# Nanobody substitutions against a molybdenum transport protein

The target was the molybdenum transport protein from Methylococcales; the sequence used may be one domain of it. The binder was a nanobody, numbered sequentially along the chain rather than by an antibody scheme.

Target sequence: MPKFTKKTASREEGAGIEPSGISTPENFPQSLPRLKLSVRLMHGDEIALGPGKSELLSAIARTGSISAAGKSMNMSYRRAWMLVEVMNRCFKCPLVETAKGGSHGGGAWLTPLGKEVLSHYQVMDEASKQVATAYLKLFENMMAEWKSVHADLPS

Starting nanobody sequence: QVQLQESGGGSVQAGGSLRLSCVASGSIFIPLIMDWYRQAPGKQRELVAGIPKLGESVYGDFVKGRFTISRDNAKNTVYLQMDSLKPEDTAVYYCAALYWDSSGRFYDYWGHGTQVTVSS

This is the structural model for those sequences.
């Protein structure tokens, strides 16, 4: 049901992940199939938390700044702020607090709830991946070898 | 029905200063973010400065400390103090405001733009 949700910040939550993850099947042990799992905690029609938002929380904790966190994810400052605003509205208390710059410097940080929510998400996400990965073996010998297709294009 | 009205543009010699203002009207909510963008002919629109309601201001890399954004929430007004102006700052400057409604949707509004011209 593609309702009108328009203009929400949840669009492109995985933008920082896409250019970094898939585009450089670099070095690669890309010869084997893998799962890509996206766990999203919903609050009504809003994505309260998902891979992009959880990564943004981590980046804020590391950088101390919403704009710097967004930049590290190749995300505009505006989008980073929109995602923070959505998260802060989805939970009983804010996950991220801010202060304006000045003689003491500005910044952003995770609240105690923000740290706890991020931790819970990471545990849930990892557990979900472990369960789903157990089923990957069912597909492995049914799938073509990706590397050979790239290297030689056999017919 | 939100309207943004820019003012303060005009012509100035290189090295001069201008102060842009933008008043937002038509909503009972204070905008979450107010921004200034600029667009020169044939170029893409680019962020000059942004100021969240509660947070740290952001500047485009080309600003290099020459511009200062500020905000008066009581008047729903954002200002851009532009000092040490250069000919390459010549552009139409647009005010933008991001709102949300009680349903959690975000809405962007844009002003009509004000011309800034910096001559050598």
């Amino acid at each position: 049901m593609p309702k009108f949700t328009k203009k929400t910040a949840s669009r492109e939550e995985g933008a920082g992940i896409e250019p970094s993850g898939i585009s450089t099947p670099e070095n690669f042990p890309q010869s084997l199939p893998r799962l890509k799992l996206s766990v999203r905690l919903m609050h009504g029609d809003e994505i309260a938390l998902g891979p992009g938002k959880s990564e943004l929380l981590s980046a804020i904790a590391r950088t101390g700044s919403i704009s710097a966190a967004g930049k590290s994810m190749n995300m505009s400052y505006r989008r980073a702020w929109m995602l923070v605003e959505v998260m802060n509205r989805c939970f009983k208390c804010p996950l991220v607090e801010t202060a304006k710059g000045g003689s003491h410097g500005g910044g952003a940080w995770l609240t105690p709830l923000g740290k706890e929510v991020l931790s819970h998400y990471q545990v849930m996400d990892e557990a979900s991946k472990q369960v789903a990965t157990a089923y990957l073996k069912l597909f492995e010998n049914m799938m073509a070898e990706w590397k050979s297709v790239h290297a030689d294009l056999p017919s | 029905q939100v309207q943004l009205q820019e003012s303060g543009g005009g012509s100035v010699q290189a090295g001069g200063s201008l102060r842009l203002s933008c008043v937002a009207s038509g909503s009972i909510f204070i905008p979450l973010i107010m921004d200034w963008y600029r667009q020169a002919p044939g170029k893409q629109r680019e962020l000059v400065a942004g100021i969240p309601k509660l947070g740290e201001s952001v500047y485009g890399d080309f600003v290099k400390g020459r511009f200062t954004i500020s905000r008066d929430n009581a008047k729903n007004t954002v200002y851009l103090q532009m000092d040490s102006l250069k000919p390459e700052d010549t552009a139409v400057y647009y005010c933008a405001a991001l709102y949300w409604d009680s349903s959690g949707r975000f809405y962007d509004y844009w002003g009509h733009g004000t011309q800034v011209t910096v001559s050598s």

Both the structures and the binding outcomes below were calculated by a model; nothing was measured in the laboratory.

## The site

The modelled interface centered on a target helix carrying Y77, R78, W81, M82, E85, V86 and R89, with the strand residue T98 nearby. This surface mixes greasy and aromatic side chains with both charges.

In the starting nanobody, CDR1 placed L32 against target E85 and I33 against target Y77, R78 and W81, while D35 formed a hydrogen bond to Y77 and a salt bridge with R78. In CDR2, P52 met target W81, V58 met Y77, and the backbone of L54 hydrogen-bonded to T98. In CDR3, L98 met target M82, W100 met R89, F106 met M82 and V86, and D108 formed a second salt bridge with R78. Framework residue L47 also touched Y77.

Each variant below is compared with the parent sequence, meaning the best design at that point.

## R105K with F106L

The variant combining R105K and F106L, both in CDR3, was predicted to impair binding. R105 had no lasting target contact in the parent sequence, whereas F106 lay against target M82 and V86. The model could not place the variant reliably, so its new contacts cannot be read. Leucine is smaller than phenylalanine and lacks its aromatic ring, which may have weakened the nonpolar contact. The parent sequence was kept.

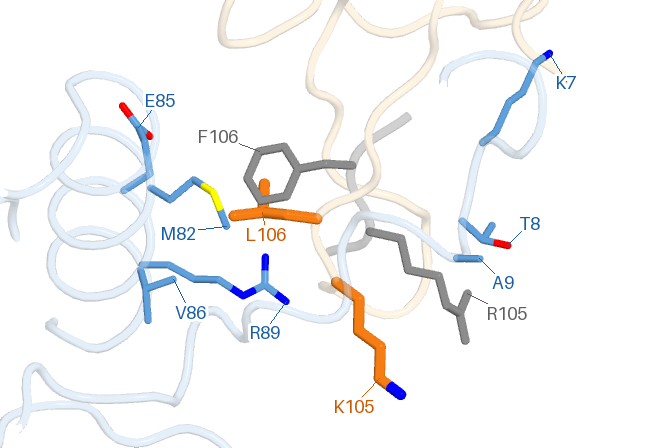
Close-up of R105K and F106L, with the old side chains in gray, the new ones in orange and target residues including M82, V86 and R89 in blue. Dashes in these pictures mark polar contacts in a single prediction; the text goes by what most predictions agree on, which may be fewer bonds.

## G50L with F106L

G50L in CDR2, joined to F106L in CDR3, strongly underperformed the parent sequence in silico. G50 had made only a glancing contact with target Y77, and F106 had its contacts with M82 and V86. No trustworthy placement came back. F106L was shared with the previous variant, so the larger predicted loss followed the change of partner; a bulky leucine in place of glycine may have crowded the space near Y77. Neither substitution was carried forward.

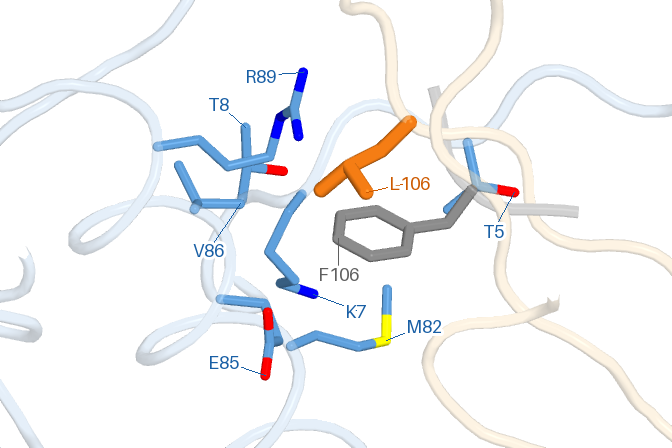
Close-up of F106L beside target residues including M82, E85 and V86.

## L32R with I33S

With L32R and I33S introduced together in CDR1, the variant was predicted to diminish binding by a wide margin. L32 had rested against target E85, and I33 against Y77, R78 and W81. The binding mode became uncertain. Arginine could in principle attract E85, but serine is small and polar, so lost nonpolar contact at position 33 may have outweighed any such gain. The pair was not tested separately, and the parent sequence stood.

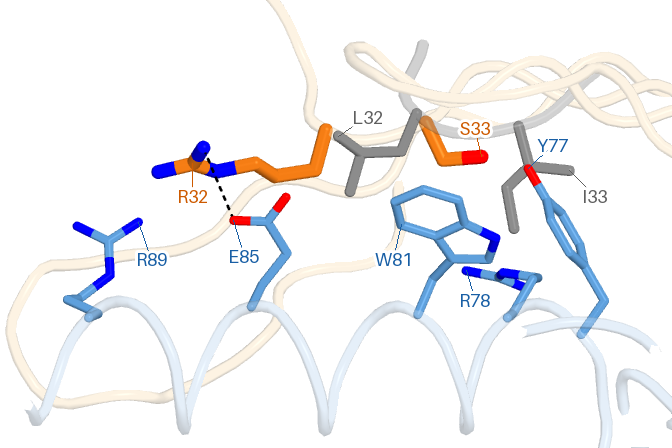
Close-up of L32R and I33S, with target Y77, R78, W81, E85 and R89 drawn.

## L98E with Y107S

L98E and Y107S, both in CDR3, were predicted to impair binding severely. L98 had covered target M82; Y107 had only brushed target K7. The model gave no dependable position for the new side chains. A likely contributor is the negative charge of glutamate, which is poorly suited to nonpolar M82, although Y107S was present too. Both substitutions were dropped.

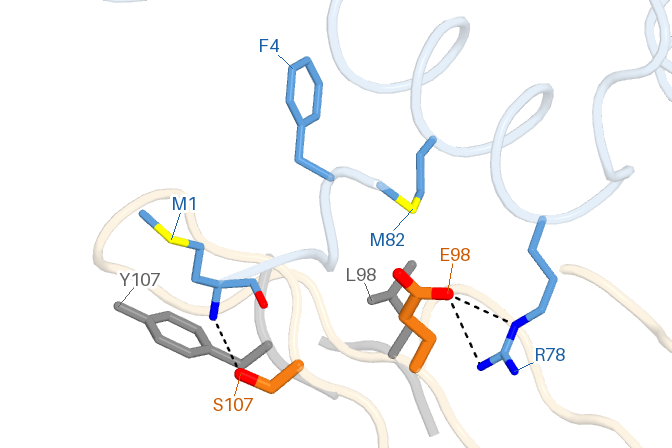
Close-up of L98E and Y107S, with target M1, F4, R78 and M82 drawn.

## I33Y with G104R

The combination of I33Y in CDR1 and G104R in CDR3 underperformed the parent sequence in silico. I33 had sat against target Y77, R78 and W81, while G104 had lightly approached E46 and R89. The variant's pose was too uncertain to compare contacts. Both replacements are much larger than the originals, so crowding is a plausible cause, but the two effects cannot be separated. The parent sequence was unchanged.

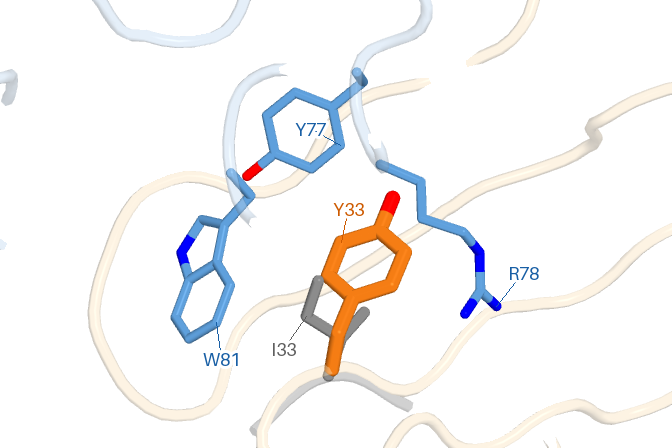
Close-up of I33Y beside target Y77, R78 and W81.

## G55L with D108S

G55L in CDR2 and D108S in CDR3 were together predicted to diminish binding greatly. G55 had grazed target W81, T98 and K100, and D108 had formed a salt bridge with R78. Confidence in the new placement was lacking. Serine carries no charge and cannot replace that salt bridge, which probably contributed; the share due to G55L is unknown. Neither substitution was retained.

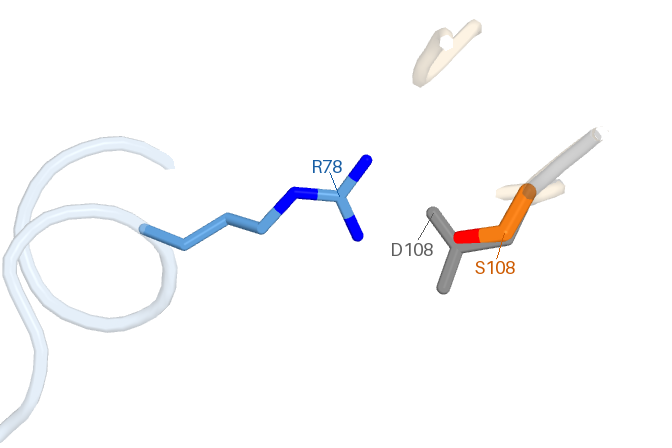
Close-up of D108S near target R78, with the variant laid onto the earlier design's pose.

## L54A with L98E

L54A in CDR2, paired with L98E in CDR3, was predicted to impair binding by a large margin. L54 had contributed a backbone hydrogen bond to target T98, and L98 had covered M82. Again, the model offered no reliable arrangement. This was the second heavily disfavored variant containing L98E, consistent with an acidic side chain being unsuitable beside M82, though neither variant isolated it. The parent sequence remained in place.

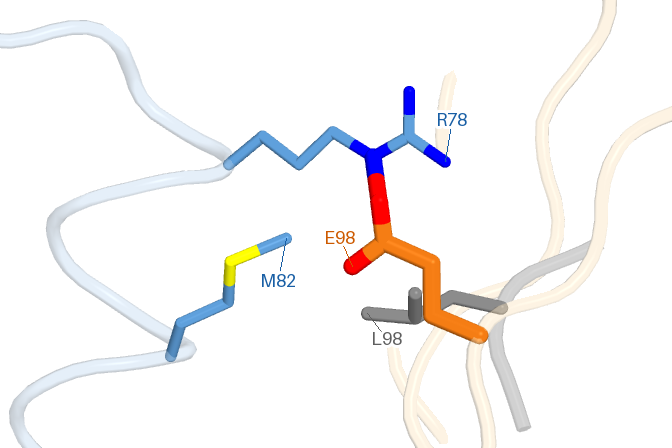
Close-up of L98E beside target R78 and M82.

## I33R with L98Y

Carrying I33R in CDR1 and L98Y in CDR3, the variant was predicted to impair binding. In the parent sequence, I33 touched target Y77, R78 and W81, and L98 touched M82. The replacement contacts could not be resolved with confidence. Arginine at position 33 would bring a positive charge toward target R78, a probable source of repulsion. L98Y may also have mattered, and both changes were set aside.

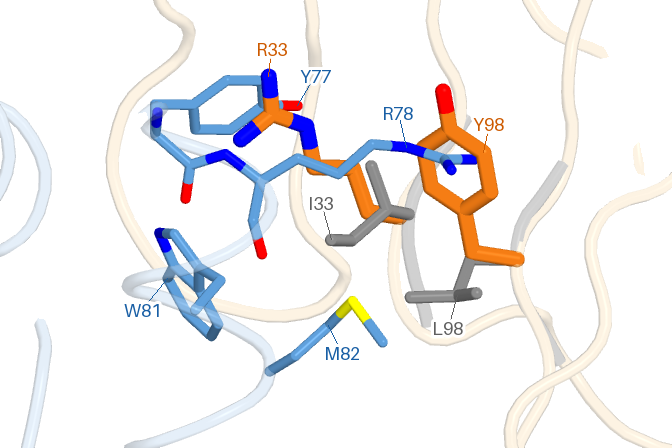
Close-up of I33R and L98Y near target Y77, R78, W81 and M82, with the variant laid onto the earlier design's pose.

## G50S with E56V

G50S and E56V, both in CDR2, produced a variant that fell far below the parent sequence in silico. G50 had a slight contact with target Y77; E56 came close to S65, K100, G106 and G107 without settling firmly on any of them. The variant had no clear binding mode. Valine removes a negative charge that lay near positively charged K100, which may have hurt, but the effect of G50S was not separated. The parent sequence was kept.

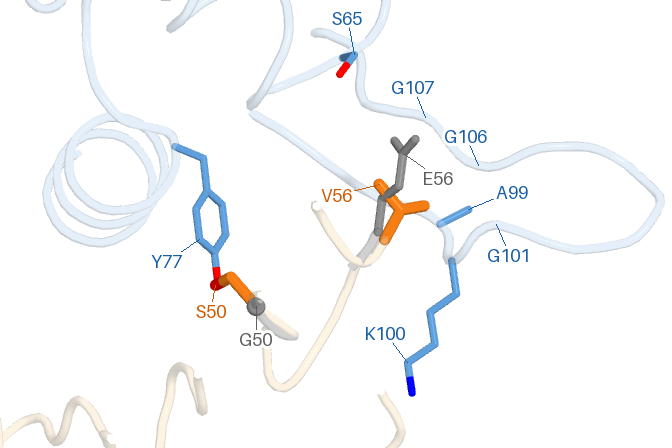
Close-up of G50S and E56V near target residues including Y77, K100 and G106, with the variant laid onto the earlier design's pose.

## V58Y with F106A

The V58Y and F106A variant, altered in CDR2 and CDR3, was predicted to diminish binding strongly. V58 had rested on target Y77, and F106 on M82 and V86. Its placement was not dependable. Alanine removes most of the phenylalanine side chain, so lost nonpolar contact is a reasonable partial explanation; V58Y may have added to the loss. Neither change went forward.

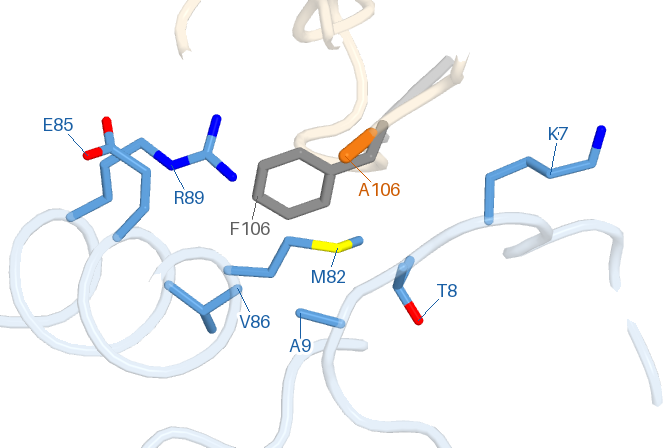
Close-up of F106A near target residues including M82, E85 and V86, with the variant laid onto the earlier design's pose.

## L54D with W100R

L54D in CDR2 and W100R in CDR3 were together predicted to improve binding. Position 54 kept its backbone hydrogen bond to target T98. At position 100, tryptophan had met R89; arginine instead formed salt bridges with E46 and E85, hydrogen-bonded to the backbone of E85, and lay against E85, V86 and R89. Its charge also sat close to the like charge of R89. The new pairing with two acidic residues probably helped despite that, although L54D was not tested alone. Both substitutions entered the new parent sequence.

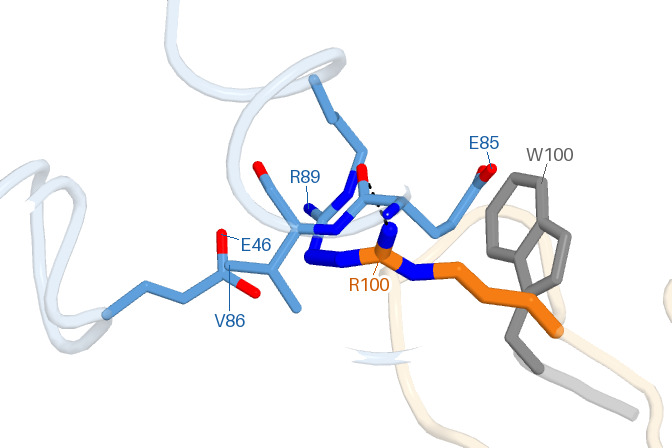
Close-up of W100R beside target E46, E85, V86 and R89.

## R100Y with F106Y

Placing tyrosine at two CDR3 positions, R100Y and F106Y, was predicted to impair binding. Y100 kept a hydrogen bond to target E46 and contacts with E85, V86 and R89, but both salt bridges disappeared. F106 had touched M82, E85 and V86; Y106 touched only M82, and L98 lost its contact with M82. The missing positive charge near two acidic residues may explain part of the decline. R100 and F106 stayed in the parent sequence.

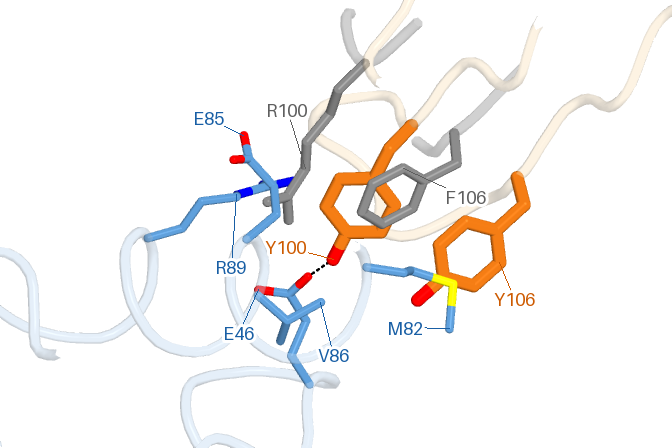
Close-up of R100Y and F106Y, with target E46, M82, E85, V86 and R89 drawn.

## P52G with Y107G

P52G in CDR2 and Y107G in CDR3 gave a variant that underperformed in silico. Contact between position 52 and target W81 shrank to a slight touch, while position 107 had no lasting contact before or after. The pose also shifted: D54 lost its backbone hydrogen bond to T98, R100 its salt bridge with E85, and F106 its contact with E85. Glycine has no side chain to cover W81, which may have contributed. The parent sequence was not updated.

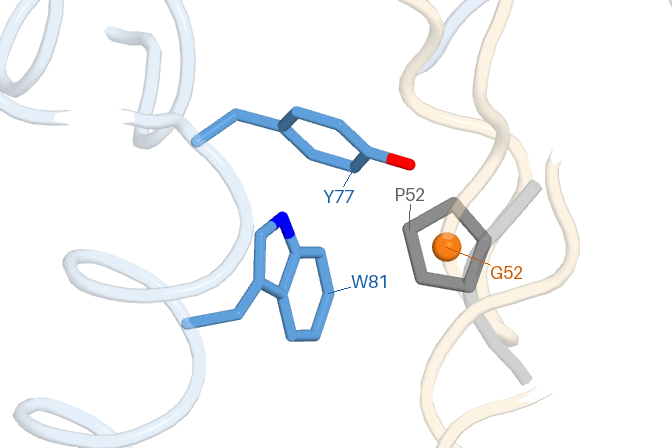
Close-up of P52G beside target Y77 and W81.

## G50P with Y109L

The variant with G50P in CDR2 and Y109L in CDR3 was predicted to impair binding heavily. G50 had only a light contact with target Y77, and Y109 had no lasting one. Since the model could not settle on a pose, the contacts do not explain the size of the loss. Proline is bulkier and more rigid than glycine, so a local disturbance is possible. Both positions kept their parent residues.

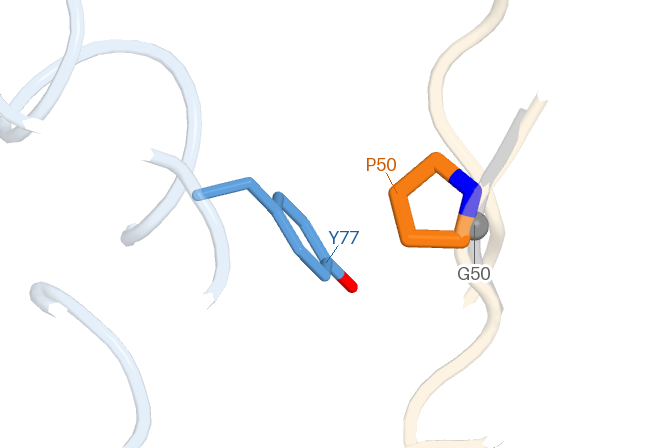
Close-up of G50P beside target Y77.

## F106W with Y107V

F106W and Y107V, neighbors in CDR3, were together predicted to boost binding. W106 kept contact with target M82 and E85 but lost V86; position 107 still had no lasting contact. As the pose shifted, L32 gained contacts with W81 and M82, while R100 lost its salt bridge and other contacts with E85. Tryptophan's large aromatic surface may have helped at this partly nonpolar site, but Y107V was never separated from it. Both substitutions were carried forward.

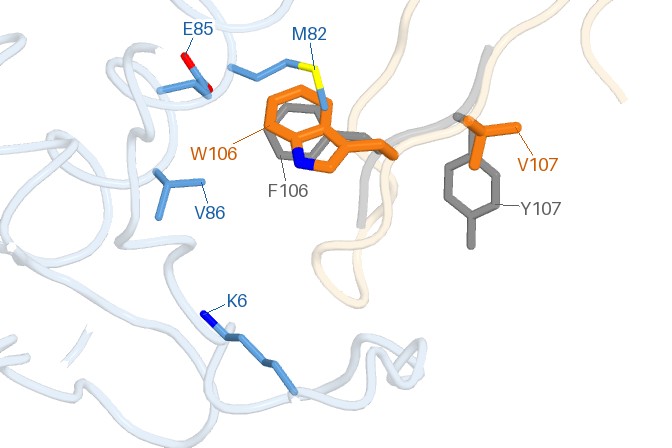
Close-up of F106W and Y107V near target K6, M82, E85 and V86.

## D35E with S57A

The variant with D35E in CDR1 and S57A in CDR2 outperformed the parent sequence in silico. E35 preserved both the hydrogen bond to target Y77 and the salt bridge with R78, as expected for another acidic residue. Position 57 had no lasting contact before or after. Meanwhile, I33 lost its contact with W81 and framework L47 lost Y77. The listed contacts therefore do not explain the predicted gain. Both substitutions joined the parent sequence.

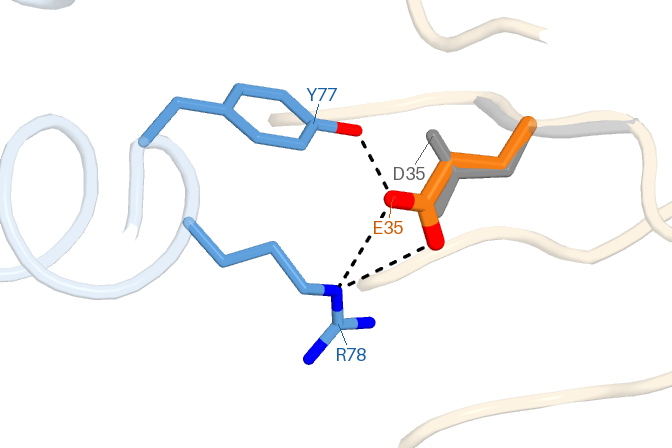
Close-up of D35E beside target Y77 and R78, with the old binder laid onto the new pose.

## P52K with Y109W

P52K in CDR2 and Y109W in CDR3 were predicted to diminish binding sharply. P52 had rested against target Y77 and W81, while Y109 had no lasting contact. The variant lacked a credible placement. Lysine puts a charge where a nonpolar residue had met two aromatic ones, a plausible drawback, though Y109W may also have contributed. The parent sequence remained unchanged.

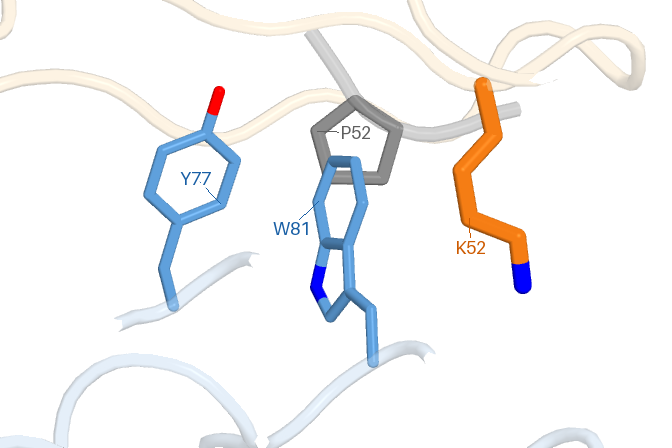
Close-up of P52K beside target Y77 and W81.

## The final design

The best design overall was the parent sequence carrying D35E, L54D, S57A, W100R, F106W and Y107V. It was predicted to bind far better than the starting nanobody, with moderate confidence in its modelled interface.

Final nanobody sequence: QVQLQESGGGSVQAGGSLRLSCVASGSIFIPLIMEWYRQAPGKQRELVAGIPKDGEAVYGDFVKGRFTISRDNAKNTVYLQMDSLKPEDTAVYYCAALYRDSSGRWVDYWGHGTQVTVSS

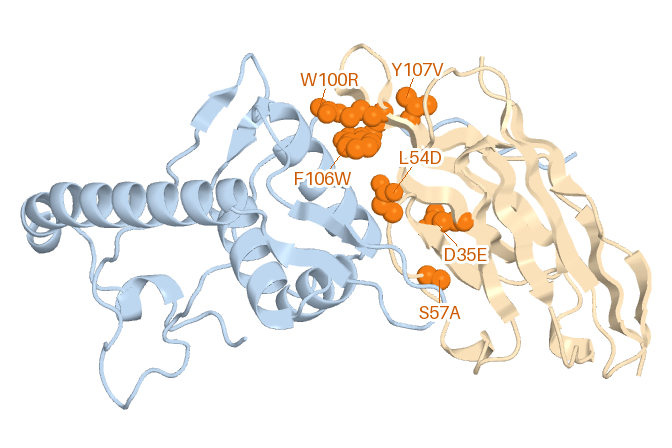
The whole final complex, with the target in pale blue, the binder in pale orange and the side chains that differ from the start as orange spheres.

## What this target wants from a binder

The predictions favor a binder that covers the nonpolar parts of the target helix and matches its charges. Binder positions 35 and 108 face target R78 and suit acidic side chains: aspartate and glutamate both kept the contacts at 35, while the variant with serine at 108 fared much worse.

Position 106 favors a large, mostly nonpolar aromatic residue near target M82 and E85. Tryptophan appeared in an improved variant, whereas leucine, alanine and tyrosine appeared in weaker ones. Position 98 favors leucine beside M82; glutamate is best avoided, and tyrosine also looked unfavorable. At position 33, isoleucine remained the best choice against Y77 and R78, with serine, tyrosine and arginine all in losing variants. Proline at 52 is favored against Y77 and W81 over glycine or lysine.

Position 100 favors arginine, which kept a salt bridge with target E46 in the final model despite nearby R89. In that model, K53 also paired with E85. Position 54 can hold aspartate while its backbone bonds to T98. Glycine at 50 is best left alone, since leucine, serine and proline all accompanied large predicted losses.

These lessons remain tentative because every variant changed two positions at once. The predictions favor keeping the acidic, basic and nonpolar contacts together, and testing single substitutions to learn which ones matter most.